# Minibinder interface on gentisate 1,2-dioxygenase

An aspartate lies in a short loop between a strand and a helix of the target, a negative charge with phenylalanine, valine and leucine for neighbours. The target is gentisate 1,2-dioxygenase from Pseudomonadota, possibly a single domain of it, and the binder is a helical miniprotein of 93 residues. All structures and outcomes here come from model predictions, and none from experiment.

Target sequence: MLHDLTRMGDADEWDGYKMRYVNPVTGGYPMPSMGAFLQLLPKGFSSRVARTTDSTIYHVVEGSGQVTIGNEIFTFSAKDIFVVPTWHGVSFQTTQDTVLFSFSDRPVQEALGLFREARY

Starting binder: HHLSQKEKERKGDEKLPIHVRHKKKLDKKLLRVGVAVGKGSSAKKIQKAMNEYHAQADKMLKDMAEFKAKYPGVRKEFVEKYNAYAEEDAARN

Backbone model:
Amino acid sequence: MLHDLTRMGDADEWDGYKMRYVNPVTGGYPMPSMGAFLQLLPKGFSSRVARTTDSTIYHVVEGSGQVTIGNEIFTFSAKDIFVVPTWHGVSFQTTQDTVLFSFSDRPVQEALGLFREARY
Amino acid sequence: HHLSQKEKERKGDEKLPIHVRHKKKLDKKLLRVGVAVGKGSSAKKIQKAMNEYHAQADKMLKDMAEFKAKYPGVRKEFVEKYNAYAEEDAARN
Repeated sequence: MLHDLTRMGDADEWDGYKMRYVNPVTGGYPMPSMGAFLQLLPKGFSSRVARTTDSTIYHVVEGSGQVTIGNEIFTFSAKDIFVVPTWHGVSFQTTQDTVLFSFSDRPVQEALGLFREARY
Repeated sequence: HHLSQKEKERKGDEKLPIHVRHKKKLDKKLLRVGVAVGKGSSAKKIQKAMNEYHAQADKMLKDMAEFKAKYPGVRKEFVEKYNAYAEEDAARN
């Protein structure tokens, strides 16, 4: 007997509940040069800081909060779009349950051996 | 030694490492996709932006493969220079 809540486990301290879109035939990225991701951040989630070498465009599907990018703090709400440029620290502080859709050039950086990630 | 004004001007963008130059172009195409999606553009306009992004990505992959064949073993320096470009680009966003 399994319960839905227990199957999700604890949120990852950096990403919350992050899923990567995949090509169902290959198991790789859905497009050769663009990654796509969905993140669920519960209300009151405060992430740790991460940096990656890809550039990421975020679309706030629903929710609200703040995102810290580099040294700047931005308030976001549903339908907002923001950019996390290459190698900038990013962290989230949500005020409501939040759903983020994002896409990036990560497959290009990985293919070139230029992808790096730092978690603090 | 000194460089003429023409040489300094001609060498401006050419002084950036190859991977940084391609990353700048790729980031611009990625942003255009993001703007098209965010504006709720037609599927055709979004697809055009996506096609331009993928064309730029393919060019980067090809040119960088040629470069890596010529200069093996310098990956760490490229990541560090890439991060420096990224910090400058962030100042504009």

The aspartate is the target's Asp105. Binder helix 1 runs past it and across the strands bearing Ile57, His59 and Phe103. Helix 2 reaches from the target's Met31 to Leu112, and helix 3 passes its Thr53, Trp87 and Leu114. Each variant is made from the baseline, the best design up to that point, and compared with it.

## The C-terminus and the strand face

The N93Q substitution lengthens the binder's last residue, an asparagine with no steady target contact. The prediction is roughly neutral for binding. Gln93 rests against the target's His88, but a contact from a presumably mobile chain end may be worth little. The starting design remains the baseline.

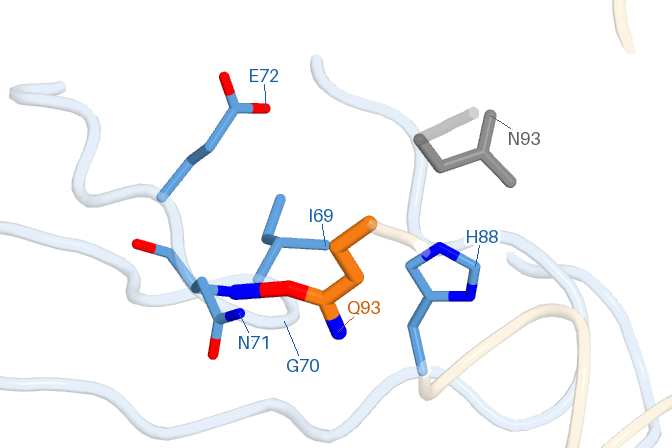
N93Q near the target's Asn71 and His88, with the old binder laid onto the new pose, the old side chain gray, the new one orange and target residues blue. Throughout, dashed lines are the polar contacts of just the one model drawn; a bond that most other predictions lack is treated as absent in the text.

The next variant combines L30Y and N83Y. Binder Leu30 lies against the target's Ser55, Ile57, Phe103 and Ser104, while Asn83 only grazes Thr53. Predicted binding is greatly diminished, and the model cannot place the binder with confidence. A tyrosine may be too large for the space around Leu30, although the two substitutions cannot be separated.

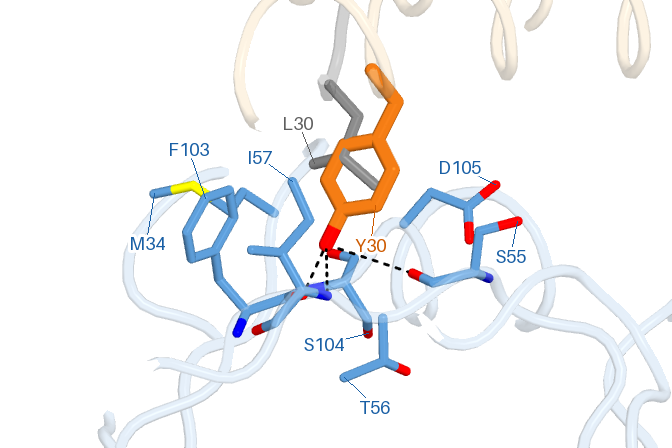
L30Y among the target's Ser55, Ile57, Phe103 and Ser104.

## Around Trp87 and Met31

N83R puts an arginine at the binder position that brushes the target's Thr53. The predicted binding call is essentially no change. Arg83 lies against the target's Trp87 but also approaches its Arg116, so repulsion between positive charges may cancel the added packing.

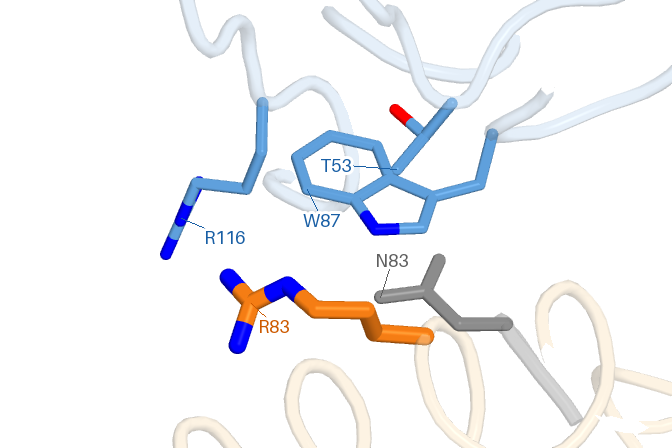
N83R with the target's Thr53, Trp87 and Arg116.

E87Q removes the charge from binder Glu87, which has no lasting contact with the target. Modelled target engagement is comparable to the baseline. Gln87 settles against the target's Trp87, an edge contact that apparently adds little.

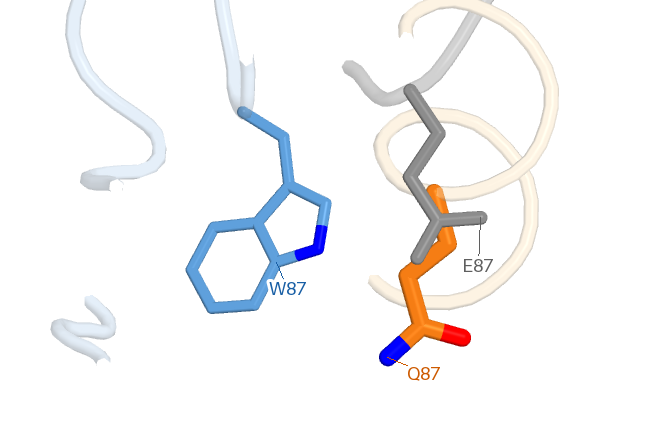
E87Q beside the target's Trp87, with the old binder laid onto the new pose.

M50V and A90H come together. Binder Met50 packs against the target's Met31 and Met34, and Ala90 skims His88. With both in place, the expected result is about the same binding. The shorter Val50 keeps Met31 but no longer reaches Met34, and His90 finds no steady partner. Both positions seem to allow some latitude.

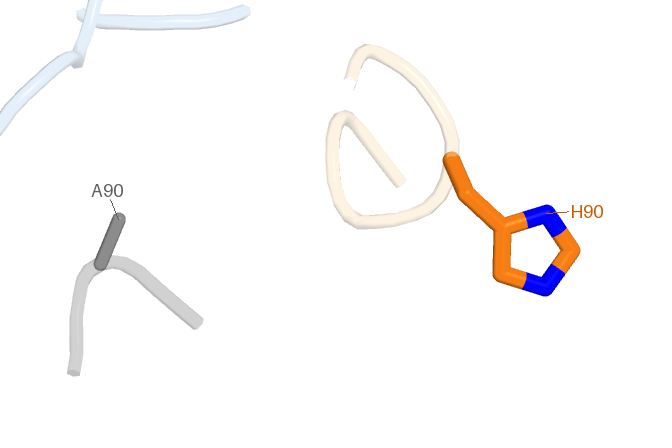
A90H, with the old binder laid onto the new pose and no target residue near enough to draw.

## The middle of helix 1

L26P replaces the binder leucine that covers the target's Asp105 and Val108. The computed verdict is strongly destabilizing for binding, with no reliable pose. Proline lacks a backbone amide hydrogen and tends to kink helices, so it probably distorts helix 1 as well as removing leucine's close fit.

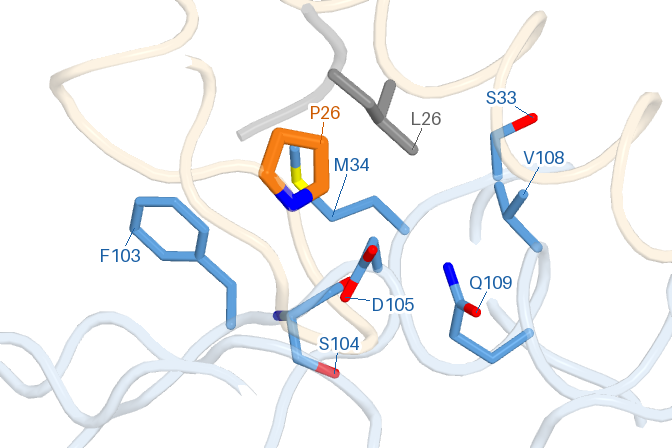
L26P near the target's Asp105 and Val108, with the variant laid onto the earlier design's pose.

L31W enlarges binder Leu31, which lightly touches the target's Ile57 and Val83. Predicted binding is largely unaffected. Trp31 spreads over the target's Ile57, Ile81 and Val83. There is evidently room for a large ring, but the contacts do not explain why it brings no gain.

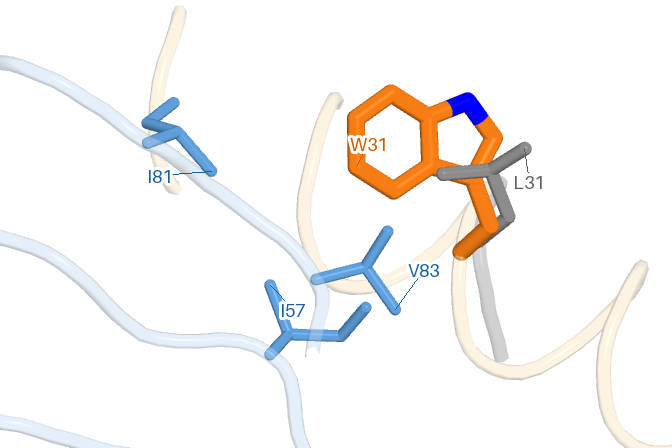
L31W against the target's Ile57, Ile81 and Val83.

## Around Thr53 and Ser55

D58N is paired with Y82L. Binder Asp58 barely reaches the target's Ser33, while Tyr82 packs against Thr53 and hydrogen bonds to Gln109. The predicted call is little or no change.

Asn58 makes no steady contact, and Leu82 rests on the target's Thr53 and Arg116. Binder Arg75 replaces Lys68 in bonding to the target's Leu112 backbone, binder Asn83 hydrogen bonds to Arg116, and binder Asp89 forms a salt bridge with Arg51. Hydrophobic packing may be enough at position 82, or these new contacts may offset the lost hydroxyl.

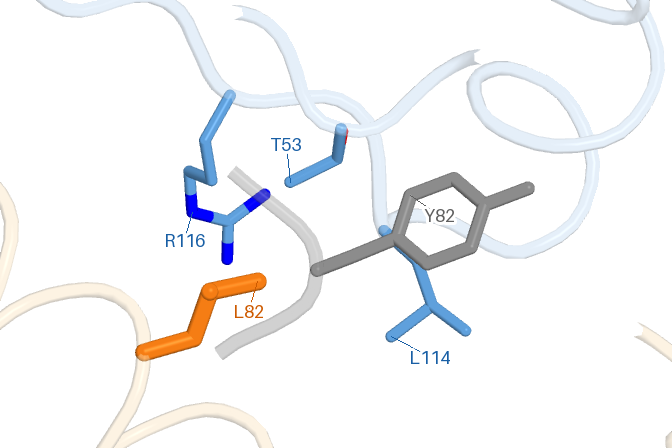
Y82L with the target's Thr53, Leu114 and Arg116, and the old binder laid onto the new pose.

Another variant carries D27S and A90G. Binder Asp27 hydrogen bonds to the target's Ser55 while sitting near the like charge of Asp105, and Ala90 just meets His88. Modelled engagement is reduced relative to the baseline. Ser27 keeps the hydrogen bond and removes the repulsion, and Gly90 has no steady contact, so the contacts offer little explanation. Glycine's poor helix propensity could contribute, but neither substitution is tested alone.

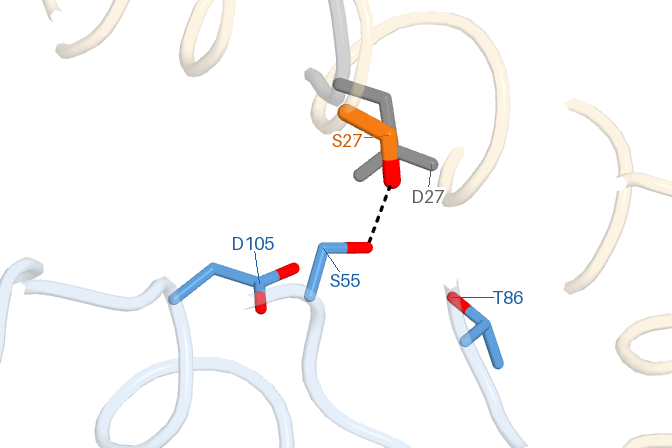
D27S with the target's Ser55, Thr86 and Asp105.

## Around Asp105

K23E reverses the charge of binder Lys23, which forms a salt bridge with the target's Asp105 and a hydrogen bond with Ser55. The expected result is a large loss of binding, and no confident placement emerges. The likely cause is the missing positive charge, compounded by bringing another acid up to Asp105.

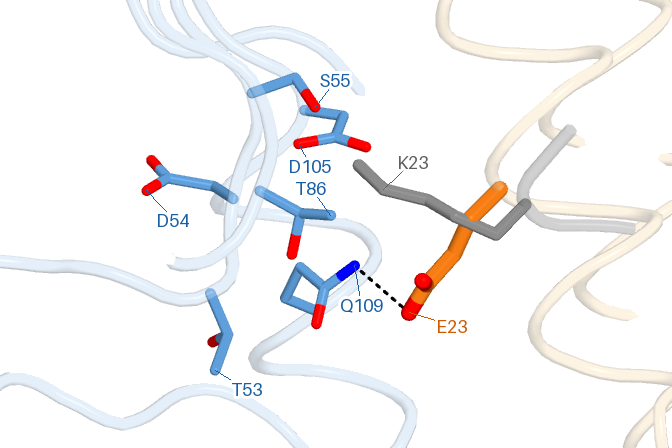
K23E near the target's Asp54, Ser55 and Asp105.

K23Y replaces the same lysine, alongside A86G at the binder alanine that rests on the target's Trp87. The predicted verdict is severely destabilizing, again without a dependable pose. Tyrosine cannot form the salt bridge, which fits a need for positive charge here. Glycine also removes a packing methyl group and may loosen helix 3, so the blame may be shared.

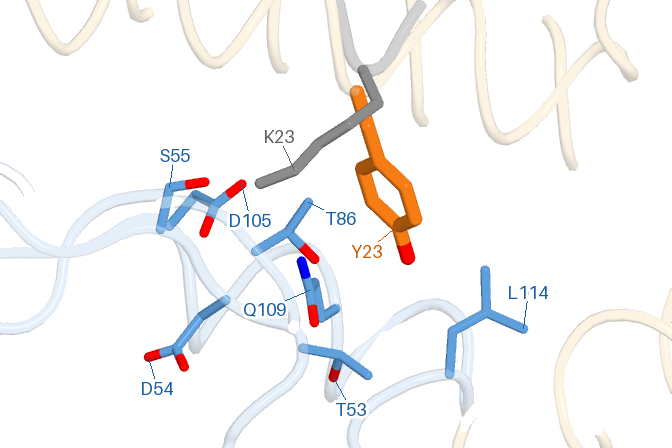
K23Y near the target's Ser55, Thr86, Asp105 and Gln109.

L26Y and R75T are examined together. Binder Leu26 sits on the target's Asp105 and Val108, and Arg75 has no steady contact in the baseline. Predicted binding is sharply diminished.

Tyr26 keeps that packing and adds hydrogen bonds to the target's Asp105 and Gln109, while Thr75 stays clear. Binder Leu31 also gains packing on Ile57, and binder Tyr82 a hydrogen bond to Thr86. These additions do not account for the loss. The ring may fit less well than leucine, or Arg75 may matter in a way its contacts do not show.

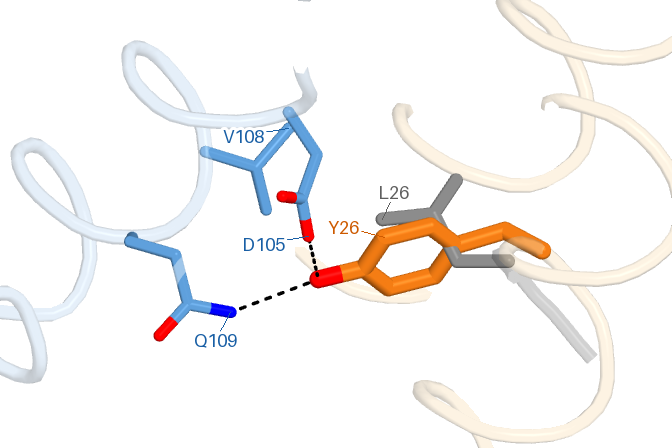
L26Y with the target's Asp105, Val108 and Gln109.

## The Leu114 loop and the flank along helix 2

H19Y alters binder His19, which makes only glancing contact with the target's Leu114. The predicted binding call is a gain, and this variant becomes the baseline. Tyr19 packs against Leu114 and hydrogen bonds to the target's Gln109. Its longer ring probably covers the leucine better while bringing a hydroxyl within reach of the amide.

Binder Tyr82 shifts from the target's Thr53 and Gln109 to Thr86, and binder Lys68 loses its bond to the Leu112 backbone.

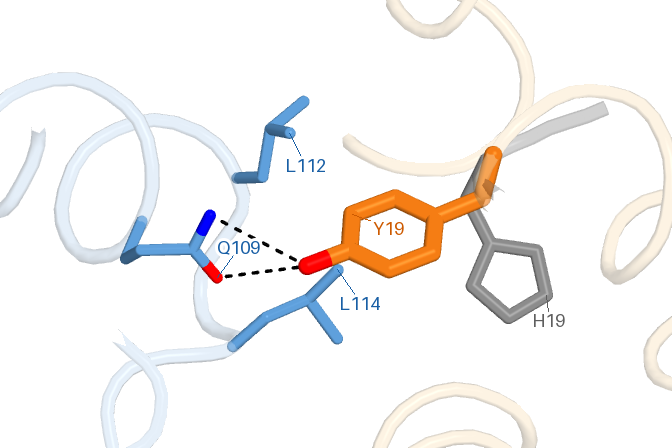
H19Y with the target's Gln109, Leu112 and Leu114.

H54K and K68E both fall in helix 2. In the new baseline, binder His54 packs against the target's Ser33, and Lys68 against Ala111. Modelled engagement is improved, and both substitutions are carried forward with Tyr19.

Lys54 only brushes the target's Met31 and Ser33, and Glu68 has no steady contact. Elsewhere, binder Lys23 adds a hydrogen bond to Thr86, binder Tyr82 moves from Thr86 onto Thr53 and Leu114, and binder Val79 leaves Leu114 and Arg116. The benefit may be indirect, through how the helices sit, and cannot be assigned to either substitution.

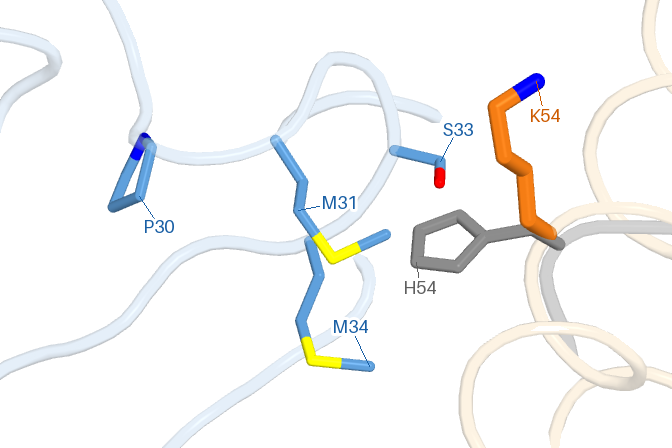
H54K near the target's Met31, Ser33 and Met34.

## From Thr53 to Val108

Y82K replaces the binder tyrosine now packed against the target's Thr53 and Leu114. The expected result is a loss of binding, so the baseline stands. Lys82 makes no steady contact. Binder Tyr19 loses packing on Leu112, Lys23 its bond to Thr86, and Arg75 its bond to the Leu112 backbone.

New contacts from binder Glu9 to the target's Arg116, and from binder Arg10 to Thr53 and Trp87, do not make up for this. Since leucine was tolerated in an earlier pair, position 82 seems to need hydrophobic bulk.

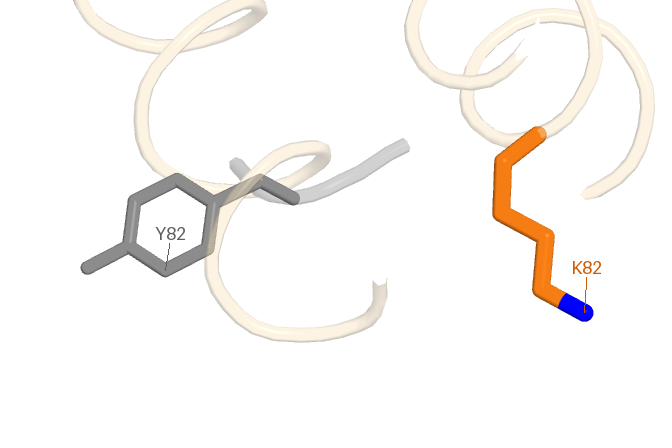
Y82K, with the old binder laid onto the new pose and no target residue within drawing distance.

L26F and M60L change binder residues that both rest on the target's Val108, with Leu26 also covering Asp105. The computed verdict is destabilizing for binding. Phe26 keeps the same partners, but Leu60 only grazes Val108 and Leu112. Binder Tyr82 leaves Thr53, while binder Val79 gains Leu114 and the backbone of binder Asn93 bonds to Asn71. A poorer fit around Val108 is plausible, from either substitution or both.

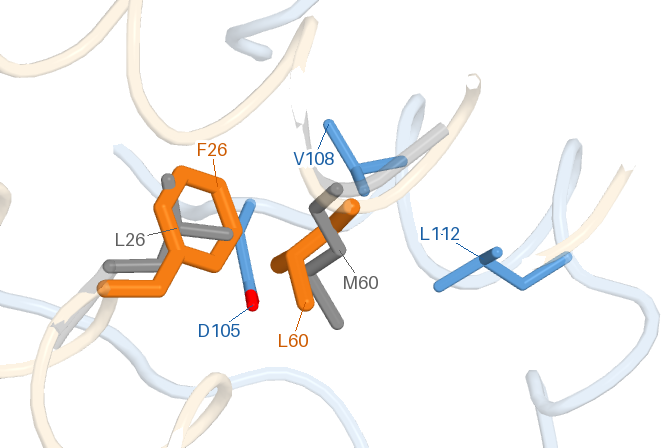
L26F and M60L around the target's Asp105, Val108 and Leu112.

K23D puts a short acid in place of binder Lys23, which now bonds to the target's Ser55 and Thr86 as well as pairing with Asp105. Predicted binding is greatly diminished. Asp23 loses those interactions and sits close to the like charge of Asp105. As with glutamate and tyrosine, the absent positive charge is the likely common cause.

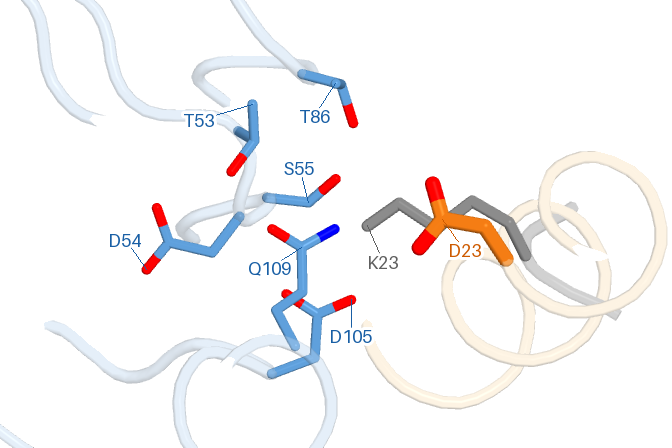
K23D near the target's Ser55, Thr86 and Asp105.

## What the target wants from a binder

The best design carries H19Y, H54K and K68E. It is predicted to bind far better than the starting design, with a confidently modelled interface.

Final binder: HHLSQKEKERKGDEKLPIYVRHKKKLDKKLLRVGVAVGKGSSAKKIQKAMNEYKAQADKMLKDMAEFEAKYPGVRKEFVEKYNAYAEEDAARN

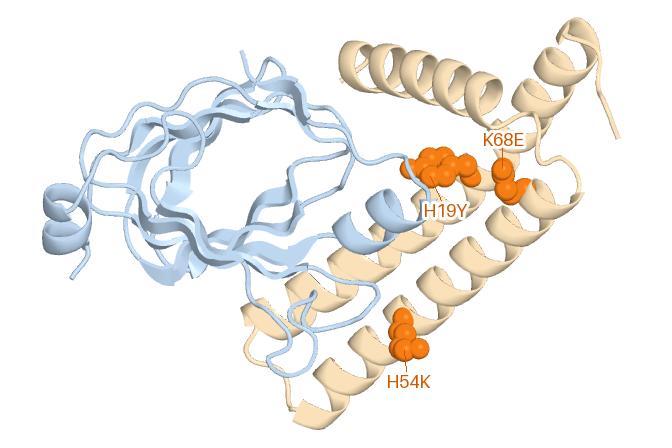
The final complex, with the target pale blue, the binder pale orange and the side chains that differ from the start as orange spheres.

The predictions favor an interface built on binder helix 1. Position 23 wants a lysine to pair with the target's Asp105 and bond to Ser55 and Thr86. Leucine is favored at 26, over Asp105 and Val108, and at 30, over Ile57 and Phe103, though the aromatic replacements at both were tested only in pairs. Tyrosine at 19 suits the mixed surface of Gln109, Leu112 and Leu114.

On helix 3, the predictions favor a hydrophobic side chain at 82, against the target's Thr53 and Leu114. On helix 2, binder Met60, Leu61 and Met64 cover the target's Val108 and Leu112, and Lys54 and Glu68 are favored as a pair. Added contacts from binder positions 31, 83, 87 and 93 bring no clear predicted benefit.

The changes to avoid are acids at 23, proline at 26 and lysine at 82. Tyrosine at 23, aromatic rings at 26 or 30, and glycine in helix 3 warrant caution, since each appears only in paired substitutions predicted to weaken binding.